A minibinder against an archaeal peroxiredoxin

The surface our binder covers is a helix and its neighbouring loops on a thioredoxin-dependent peroxiredoxin from a Candidatus Aenigmatarchaeota archaeon. The binder is a helical protein of 66 residues.

Target: MVLHVGAKVEPMEAPSQDGRTHKLDFQGVTVLYFYPKDDTPGCTKEACSFRDSLPEFIDRGVRVFGVSTDSVESHQTFALKYSLNFPLLVDKDRAICKAFDVPAVPSAKRVTYIIADGIVVYADPAVRAEGHGADILKKIDELT

Starting binder: MSEEERLERVADRVAREAKEEGYSPERVRNIFYFAQNNPSPFFRRLYELLKERFRERGFEVPEPLR

Here is the predicted structure of the unmutated complex.
Amino acid sequence: MVLHVGAKVEPMEAPSQDGRTHKLDFQGVTVLYFYPKDDTPGCTKEACSFRDSLPEFIDRGVRVFGVSTDSVESHQTFALKYSLNFPLLVDKDRAICKAFDVPAVPSAKRVTYIIADGIVVYADPAVRAEGHGADILKKIDELT
Amino acid sequence: MSEEERLERVADRVAREAKEEGYSPERVRNIFYFAQNNPSPFFRRLYELLKERFRERGFEVPEPLR
């Protein structure tokens, strides 16, 4: 149902709310989290948790990306409302969800991966939104 | 739909929701600082539209940082 630890992931690109296409080469450590829909209570708690922990991710050289099948306009609104200062990737064609074996019908299932040098080192297929950014930061410290 | 039309809809929606939900001055400041500090052309134009839409709804627009 989701990628296993040890799975290799290939580089990809996707647009985000900031009007840029982000190249995801997965070198170093990347957090890639999938969520169902912008501006819902659970997804907002999750995004804000990553936002609040973002300085600590940056200090560790870790890149954080969110993924949903929402539009650019939706991501822009969501990022503005909650000051989300990390990229929210636009996966309208579900290509990213498919590459990561994340169920995406009708919307992306809540899944979080930690990827190190192109290899999945952690997969959470049943994410609980509350405090998730801090939980992932702690997991990164355990894995490094 | 043109990029300008999309940005206008985003700015209008955020300002409308800010009024309807009663955003605090701090929350409004965070929205403007976020838009101001993003180098993307989208956010530069959006910042100008946000000023207009928030002022129309009686918000005091924060002074720019720096």
């Amino acid at each position: 149902m989701v990628l296993h630890v040890g799975a290799k992931v290939e580089p990809m690109e996707a647009p985000s709310q900031d009007g840029r296409t982000h190249k995801l080469d997965f070198q170093g450590v990347t957090v890639l989290y999938f969520y169902p829909k912008d501006d819902t209570p659970g997804c907002t708690k999750e995004a804000c948790s990553f936002r609040d922990s973002l300085p600590e991710f940056i200090d560790r050289g870790v890149r954080v990306f969110g993924v949903s099948t929402d539009s650019v306009e939706s991501h822009q609104t969501f990022a503005l409302k909650y000051s989300l200062n990390f990229p929210l990737l636009v996966d309208k064609d579900r290509a990213i969800c498919k590459a990561f074996d994340v169920p995406a019908v009708p919307s992306a299932k809540r899944v979080t991966y930690i990827i190190a040098d192109g290899i999945v080192v952690y997969a959470d297929p049943a994410v609980r939104a509350e405090g998730h950014g801090a939980d992932i930061l702690k997991k990164i410290d355990e894995l490094t | 739909m043109s990029e300008e039309e999309r940005l206008e809809r985003v700015a209008d929606r955020v300002a409308r929701e800010a009024k309807e939900e009663g955003y605090s001055p701090e929350r409004v400041r965070n929205i403007f600082y976020f838009a101001q500090n993003n180098p993307s052309p989208f956010f530069r134009r959006l910042y100008e539209l946000l000023k207009e839409r928030f002022r129309e709804r009686g918000f005091e627009v924060p002074e720019p940082l720096r």

The target helix presents E73, Q76, T77, L80, K81 and Y82, and runs into a loop at S83, with D18 and D39 on other loops nearby. Every structure here, and every verdict on binding, is computed rather than measured. Each variant is built from, and compared with, the best design so far.

1. We begin with F34L, F42H and F43Y. The binder's F34 lies against the target's A79, L80 and S83 to N85, while F42 and F43 rest on target D18. The predicted change in binding is a decrease. The variant has no reliable placement on the target, so we cannot read new contacts. Losing the broad ring at 34 may matter, but the three edits cannot be separated.

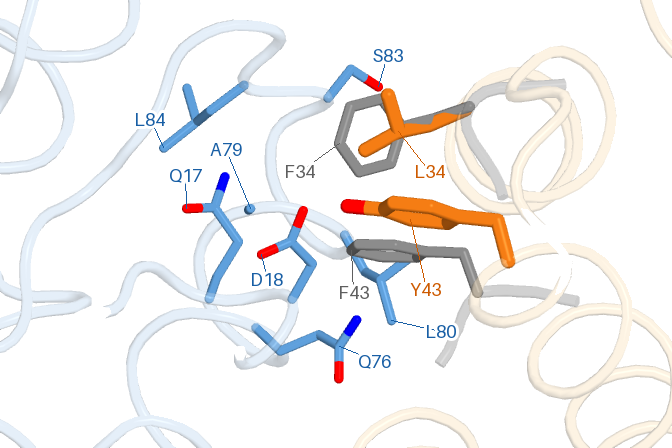
F34L and F43Y near target D18, L80 and S83, with old side chains gray, new ones orange and target residues blue. Throughout, dashed lines are the polar contacts of just the one model drawn; the text counts only contacts that most of the models share.

2. Next come V10I, R27W and F42M. In the binder, V10 sits against target E73 and Q76, R27 grazes target K81 and Y82, and F42 meets target D18. Together these edits tend to worsen predicted binding. Again the docking is uncertain. Extra bulk at 10 or 27 could crowd the target helix, though that is conjecture.

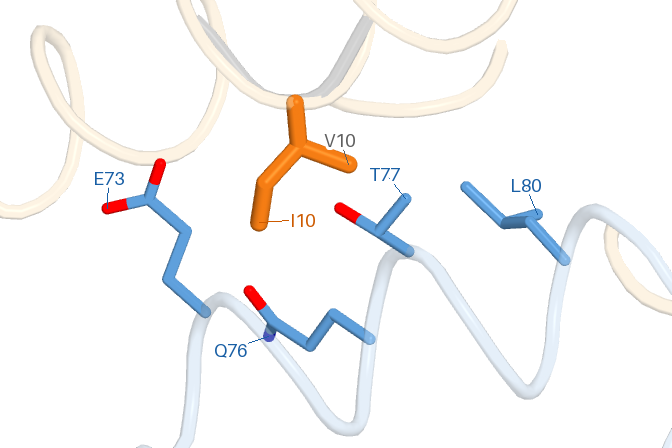
V10I, laid onto the earlier pose, beside target E73, Q76, T77 and L80.

3. Now take V10T alone, at the valine touching target E73 and Q76. If the binder takes on this edit, its modelled engagement will likely be impaired. No dependable pose emerges. Threonine has nearly valine's shape, with a hydroxyl replacing a methyl, so I infer that the site prefers a nonpolar group despite its polar neighbours.

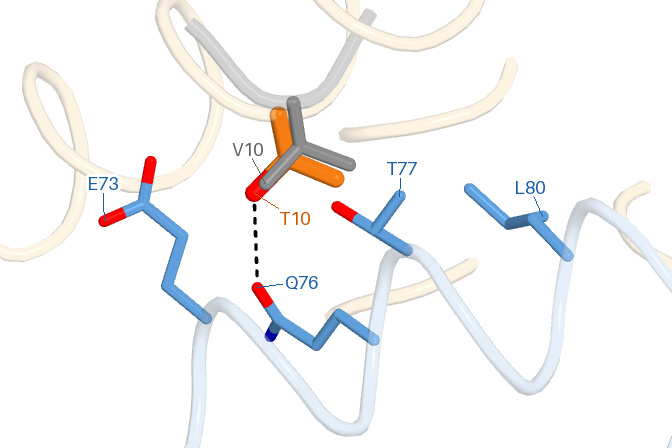
V10T beside target E73, Q76, T77 and L80.

4. This variant combines V10Q, Y23E and S40Q. V10 again starts against target E73 and Q76, Y23 brushes target K81, and S40 hydrogen-bonds to the backbone of target D18. With these in place, the modelled binder plausibly binds worse. Its position is unresolved. A polar residue at 10 would fit the previous result, although either loop edit could contribute.

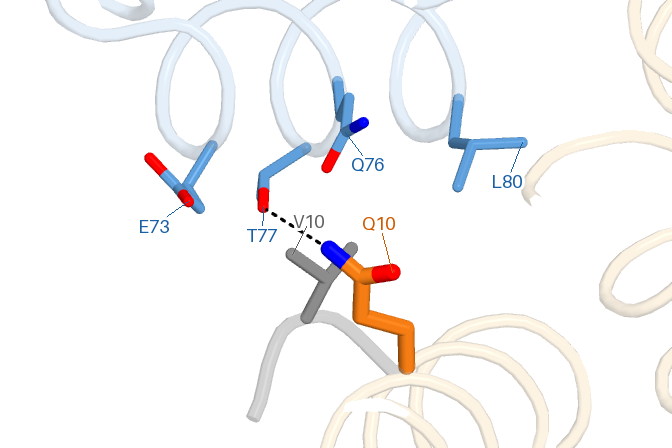
V10Q with target E73, Q76, T77 and L80.

5. Here we have R27K, I31T and L46F. The binder's R27 only skims target K81 and Y82, while I31 and L46 both press on target L80. When these edits are introduced, predicted binding declines. We get no trustworthy complex. Adding a hydroxyl and a bulky ring around an exposed leucine might spoil its hydrophobic cover.

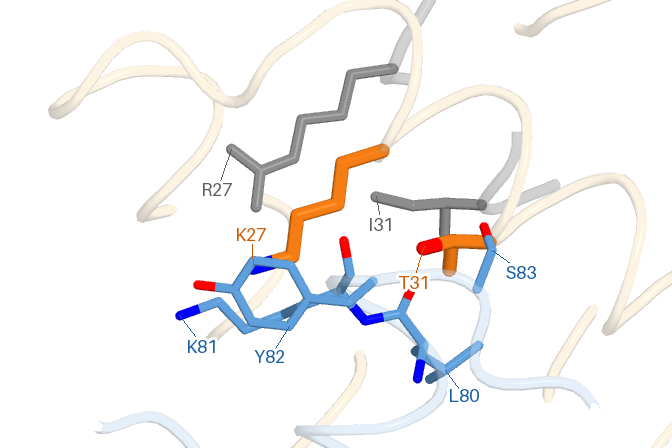
R27K and I31T, laid onto the earlier pose, near target L80, K81, Y82 and S83.

6. We turn to L7F, R9Q and N38D. L7 hardly reaches target Q76, R9 forms a salt bridge with target E73, and N38 has no lasting contact. The computed effect on binding is a decrease, with no convincing pose. Glutamine cannot preserve the salt bridge, and a new aspartate might repel target D18, but neither idea is tested alone.

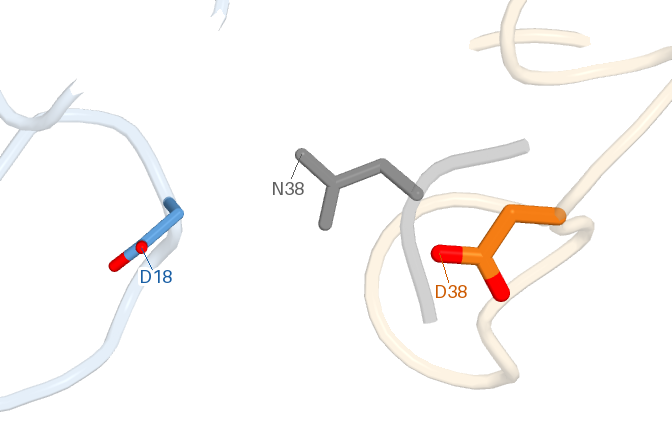
N38D, laid onto the earlier pose, near target D18.

7. The edit here is E17Q. The binder's E17 forms a salt bridge with target K81, but also lies near the like-charged target D39. Neutralizing it tends to worsen predicted binding. The pose becomes uncertain. Presumably the attraction to K81 is worth more than relief from the nearby acid.

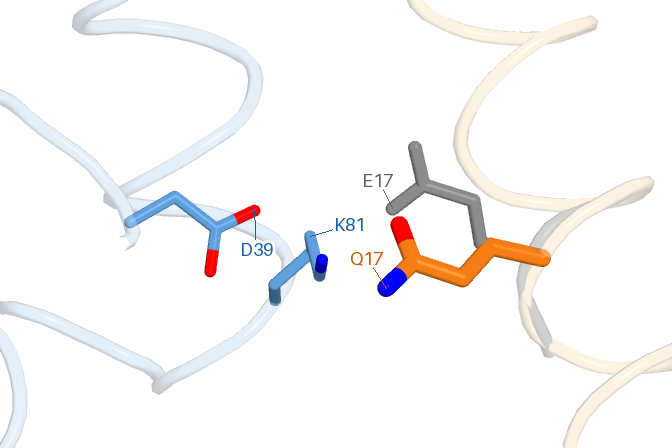
E17Q, laid onto the earlier pose, with target D39 and K81.

8. Now for V14L, F34I and L50F. All three original residues touch target L80, with V14 also reaching target T77 and K81, and F34 extending along the following loop. If the binder takes these on, its predicted engagement will likely be impaired. It finds no settled position. All the replacements are hydrophobic, which suggests that shape matters around L80 too.

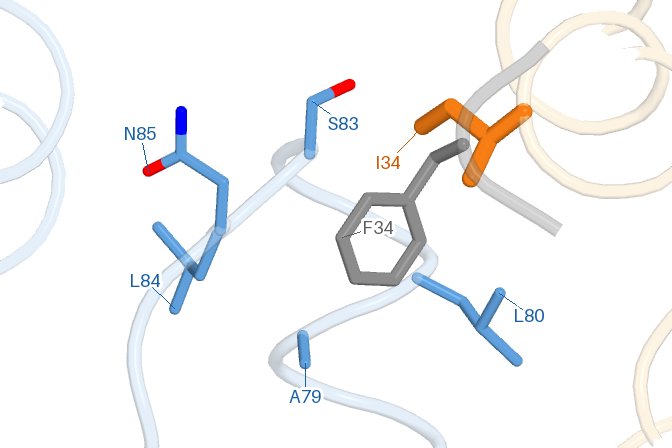
F34I beside target A79, L80, S83, L84 and N85.

9. Next is F43H alone, replacing a ring in the binder's third helix that rests on target D18. With this edit, the modelled binder plausibly binds far better, and it becomes the best design so far. H43 itself has no steady contact. Elsewhere, binder R6 gains a hydrogen bond to target Q76, while I31 and L50 lose touch with target L80. A smaller, polar ring may suit this polar edge and let the binder reseat, but the contacts do not explain so large a gain.

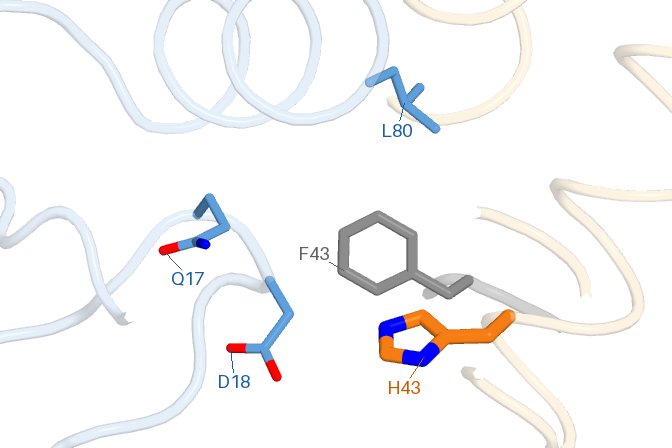
F43H with target Q17, D18 and L80.

10. To that design we add E17D, Y23F and N30R. E17 pairs with target K81, Y23 grazes the same lysine, and N30 just reaches target S83. When these are introduced, predicted binding improves, and all three are carried forward. D17 keeps the salt bridge, still near target D39, and both D17 and F23 now pack against K81. R30 remains marginal, and binder S40 settles against target D18. A lysine offers a hydrocarbon stem as well as a charge, and engaging both may account for the gain.

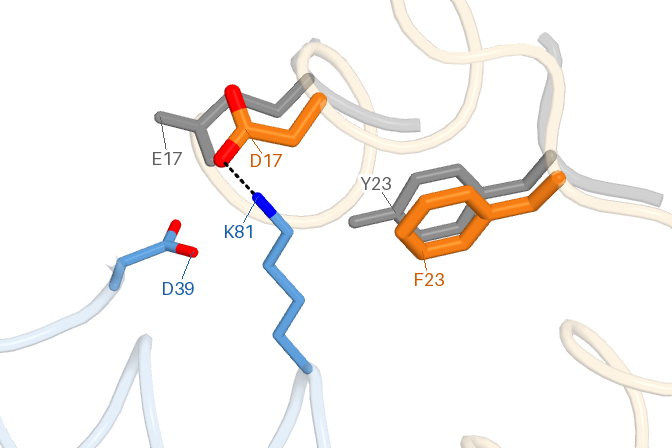
E17D and Y23F with target D39 and K81.

11. The next set is L7R, A11V and P39E. L7 lightly touches target Q76, A11 has no regular partner, and the backbone of binder P39 hydrogen-bonds to target R20. The predicted change in binding is an increase, so we keep this set. R7 and E39 make no persistent contact, and V11 only brushes target L80. Elsewhere, binder V10 gains target T77, V14 gains K81 and I31 regains L80. V10 leaves target E73, and R6 loses target V72 and its hydrogen bond to Q76. The benefit may come from a shift in how the helices sit.

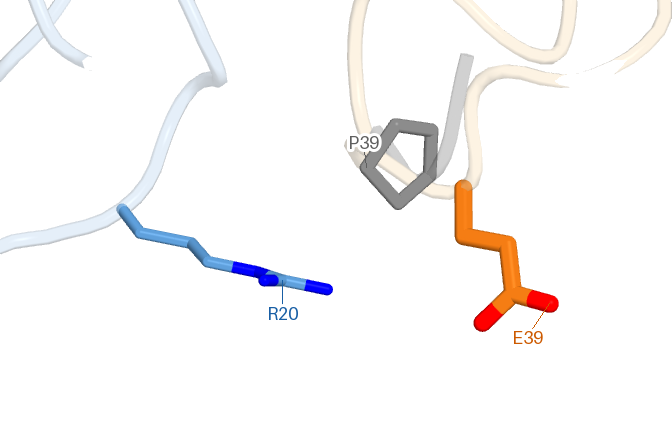
P39E near target R20.

12. Consider L50P, at a leucine in the binder's third helix that is again touching target L80. This tends to make predicted binding far worse, and leaves no credible pose. Proline lacks the backbone NH that a helix uses for hydrogen bonding, so the edit probably disturbs the fold as well as the contact.

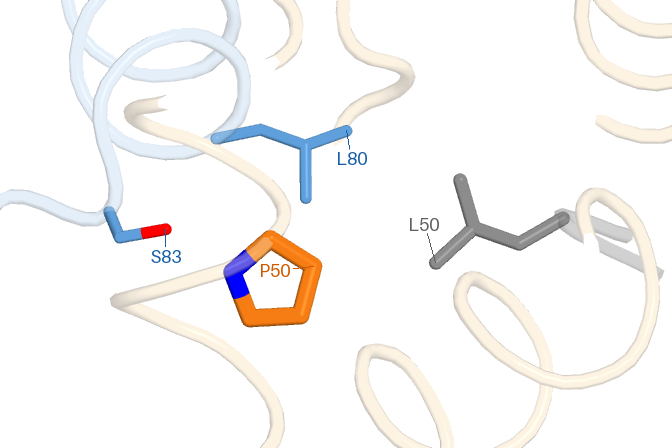
L50P, laid onto the earlier pose, with target L80 and S83.

13. Now R13K, where the binder's arginine lies against target T77. If the binder takes this on, its modelled engagement will likely be preserved. K13 makes the same contact, suggesting that either long, basic side chain can serve. With no clear gain, we retain R13.

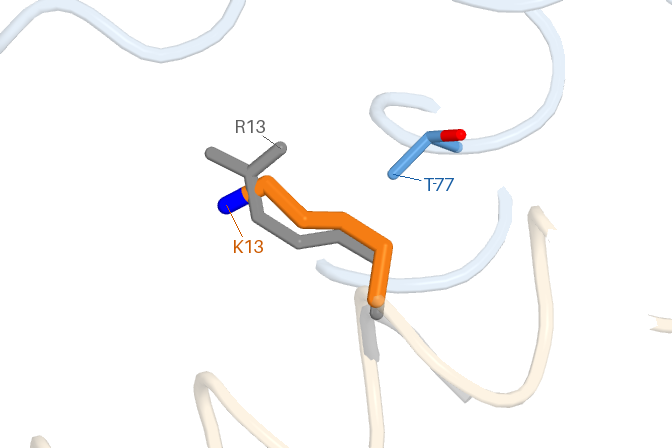
R13K beside target T77.

14. This variant pairs V10S with S40T. V10 now rests on target Q76 and T77, and S40 on target D18. With both in place, the modelled binder plausibly binds worse. S10 still touches Q76 and T77 and even hydrogen-bonds to them, but T40 lets go of D18. Binder R6 and F42 gain contacts, while P41 and H43 lose some. The new hydrogen bonds may not repay the cost of taking a hydroxyl out of water, echoing V10T, though S40T could share the blame.

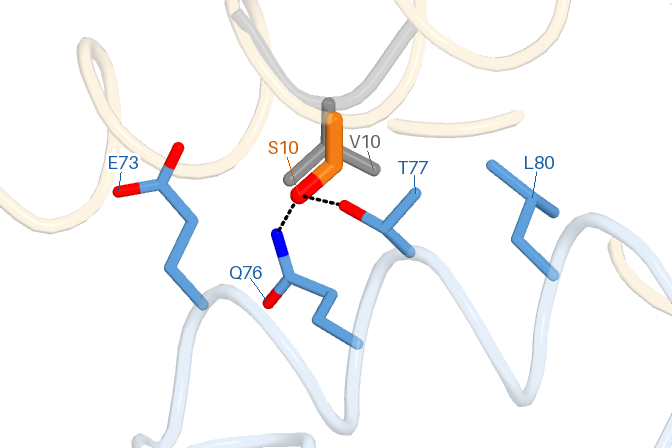
V10S with target E73, Q76, T77 and L80.

15. We come to R27K, R30G and I31V. R27 now leans on target Y82, R30 lies near the like-charged target R51, and I31 covers target L80. When these are introduced, predicted binding holds steady, and they are not kept. K27 and V31 retain their partners, and the backbone of G30 hydrogen-bonds to target S83. The conservative swaps seem tolerated, while any relief from repulsion may be offset by glycine's poor fit in a helix.

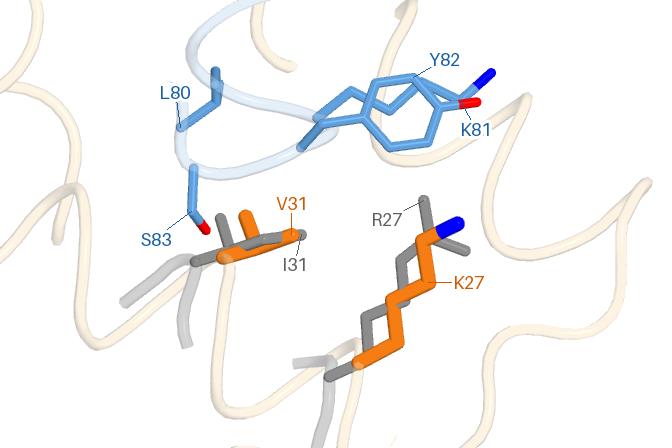
I31V and R27K near target L80, K81, Y82 and S83.

16. Here are E3V and L46A. E3 has no stable contact with the target, whereas L46 packs against target L80. The computed effect on binding is an increase, and both edits go forward. Neither new residue holds a contact. Binder R6 recovers its hydrogen bond to target Q76, while P41 leaves target R20 and H43 leaves target Q17. Trimming position 46 might give its neighbours room to settle, but E3V could contribute, and the contacts leave the cause open.

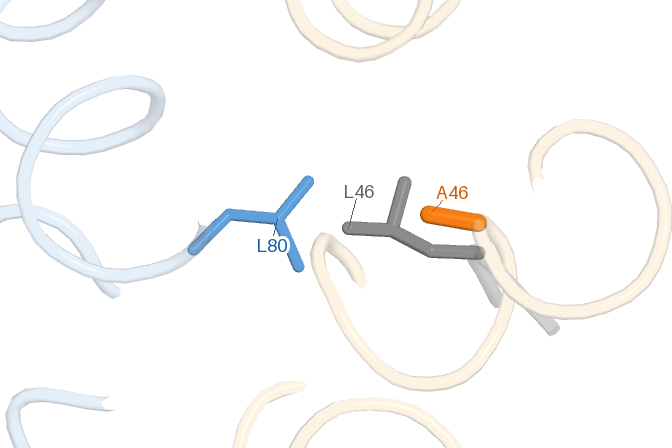
L46A near target L80.

17. Take E8R and D12L, which replace two acids in the binder's first helix, neither in steady contact with the target. These tend to make predicted binding far worse, with no reliable pose, and are discarded. The contacts offer no explanation. The acids may stabilize the binder itself, or the changed charge may disfavor this docking.

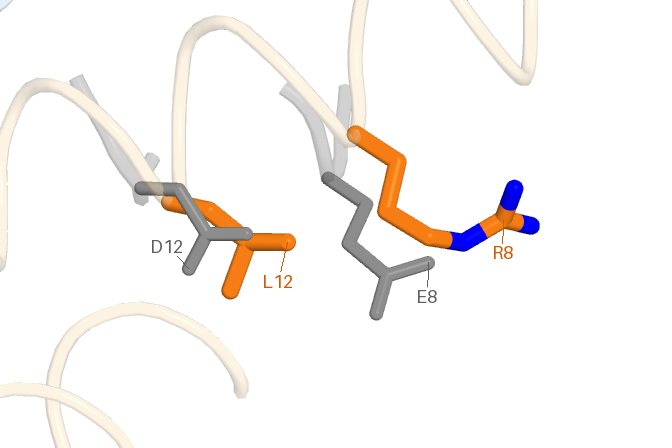
E8R and D12L, laid onto the earlier pose, with no target residue close enough to draw.

The best design overall is variant 16, carrying E3V, L7R, A11V, E17D, Y23F, N30R, P39E, F43H and L46A. Its interface is confidently modelled, and it is predicted to bind far better than the start.

Final binder: MSVEERRERVVDRVARDAKEEGFSPERVRRIFYFAQNNESPFHRRAYELLKERFRERGFEVPEPLR

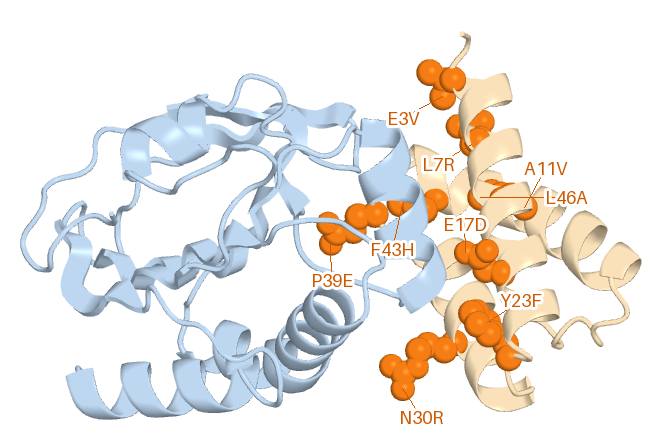
The final complex, with the target pale blue, the binder pale orange and side chains that differ from the start as orange spheres.

So what does this target want? The predictions favor a fitted hydrophobic cover over its L80, supplied by binder V14, I31, F34 and L50, with the ring of F34 spreading onto the following loop. Around target K81 they favor acids, binder D17 and E21, with F23 packed alongside. Binder R9 pairs with target E73, R27 rests on target Y82, and arginine or lysine at binder position 13 covers target T77.

At target Q76, they favor valine at binder position 10, a hydrogen bond from R6, and histidine over phenylalanine at 43. That histidine is the one gain isolated to a single edit, and in the final model it hydrogen-bonds to the backbone of Q76 and packs against Q76 and L80.

The predictions argue against a polar residue at binder position 10, neutralizing position 17, and proline at 50. Less certainly, because those edits come in groups, they discourage replacing F34 or adding bulk at 46 and 50. They also favor leaving the acidic pair E8 and D12 in place, even though neither holds a contact with the target.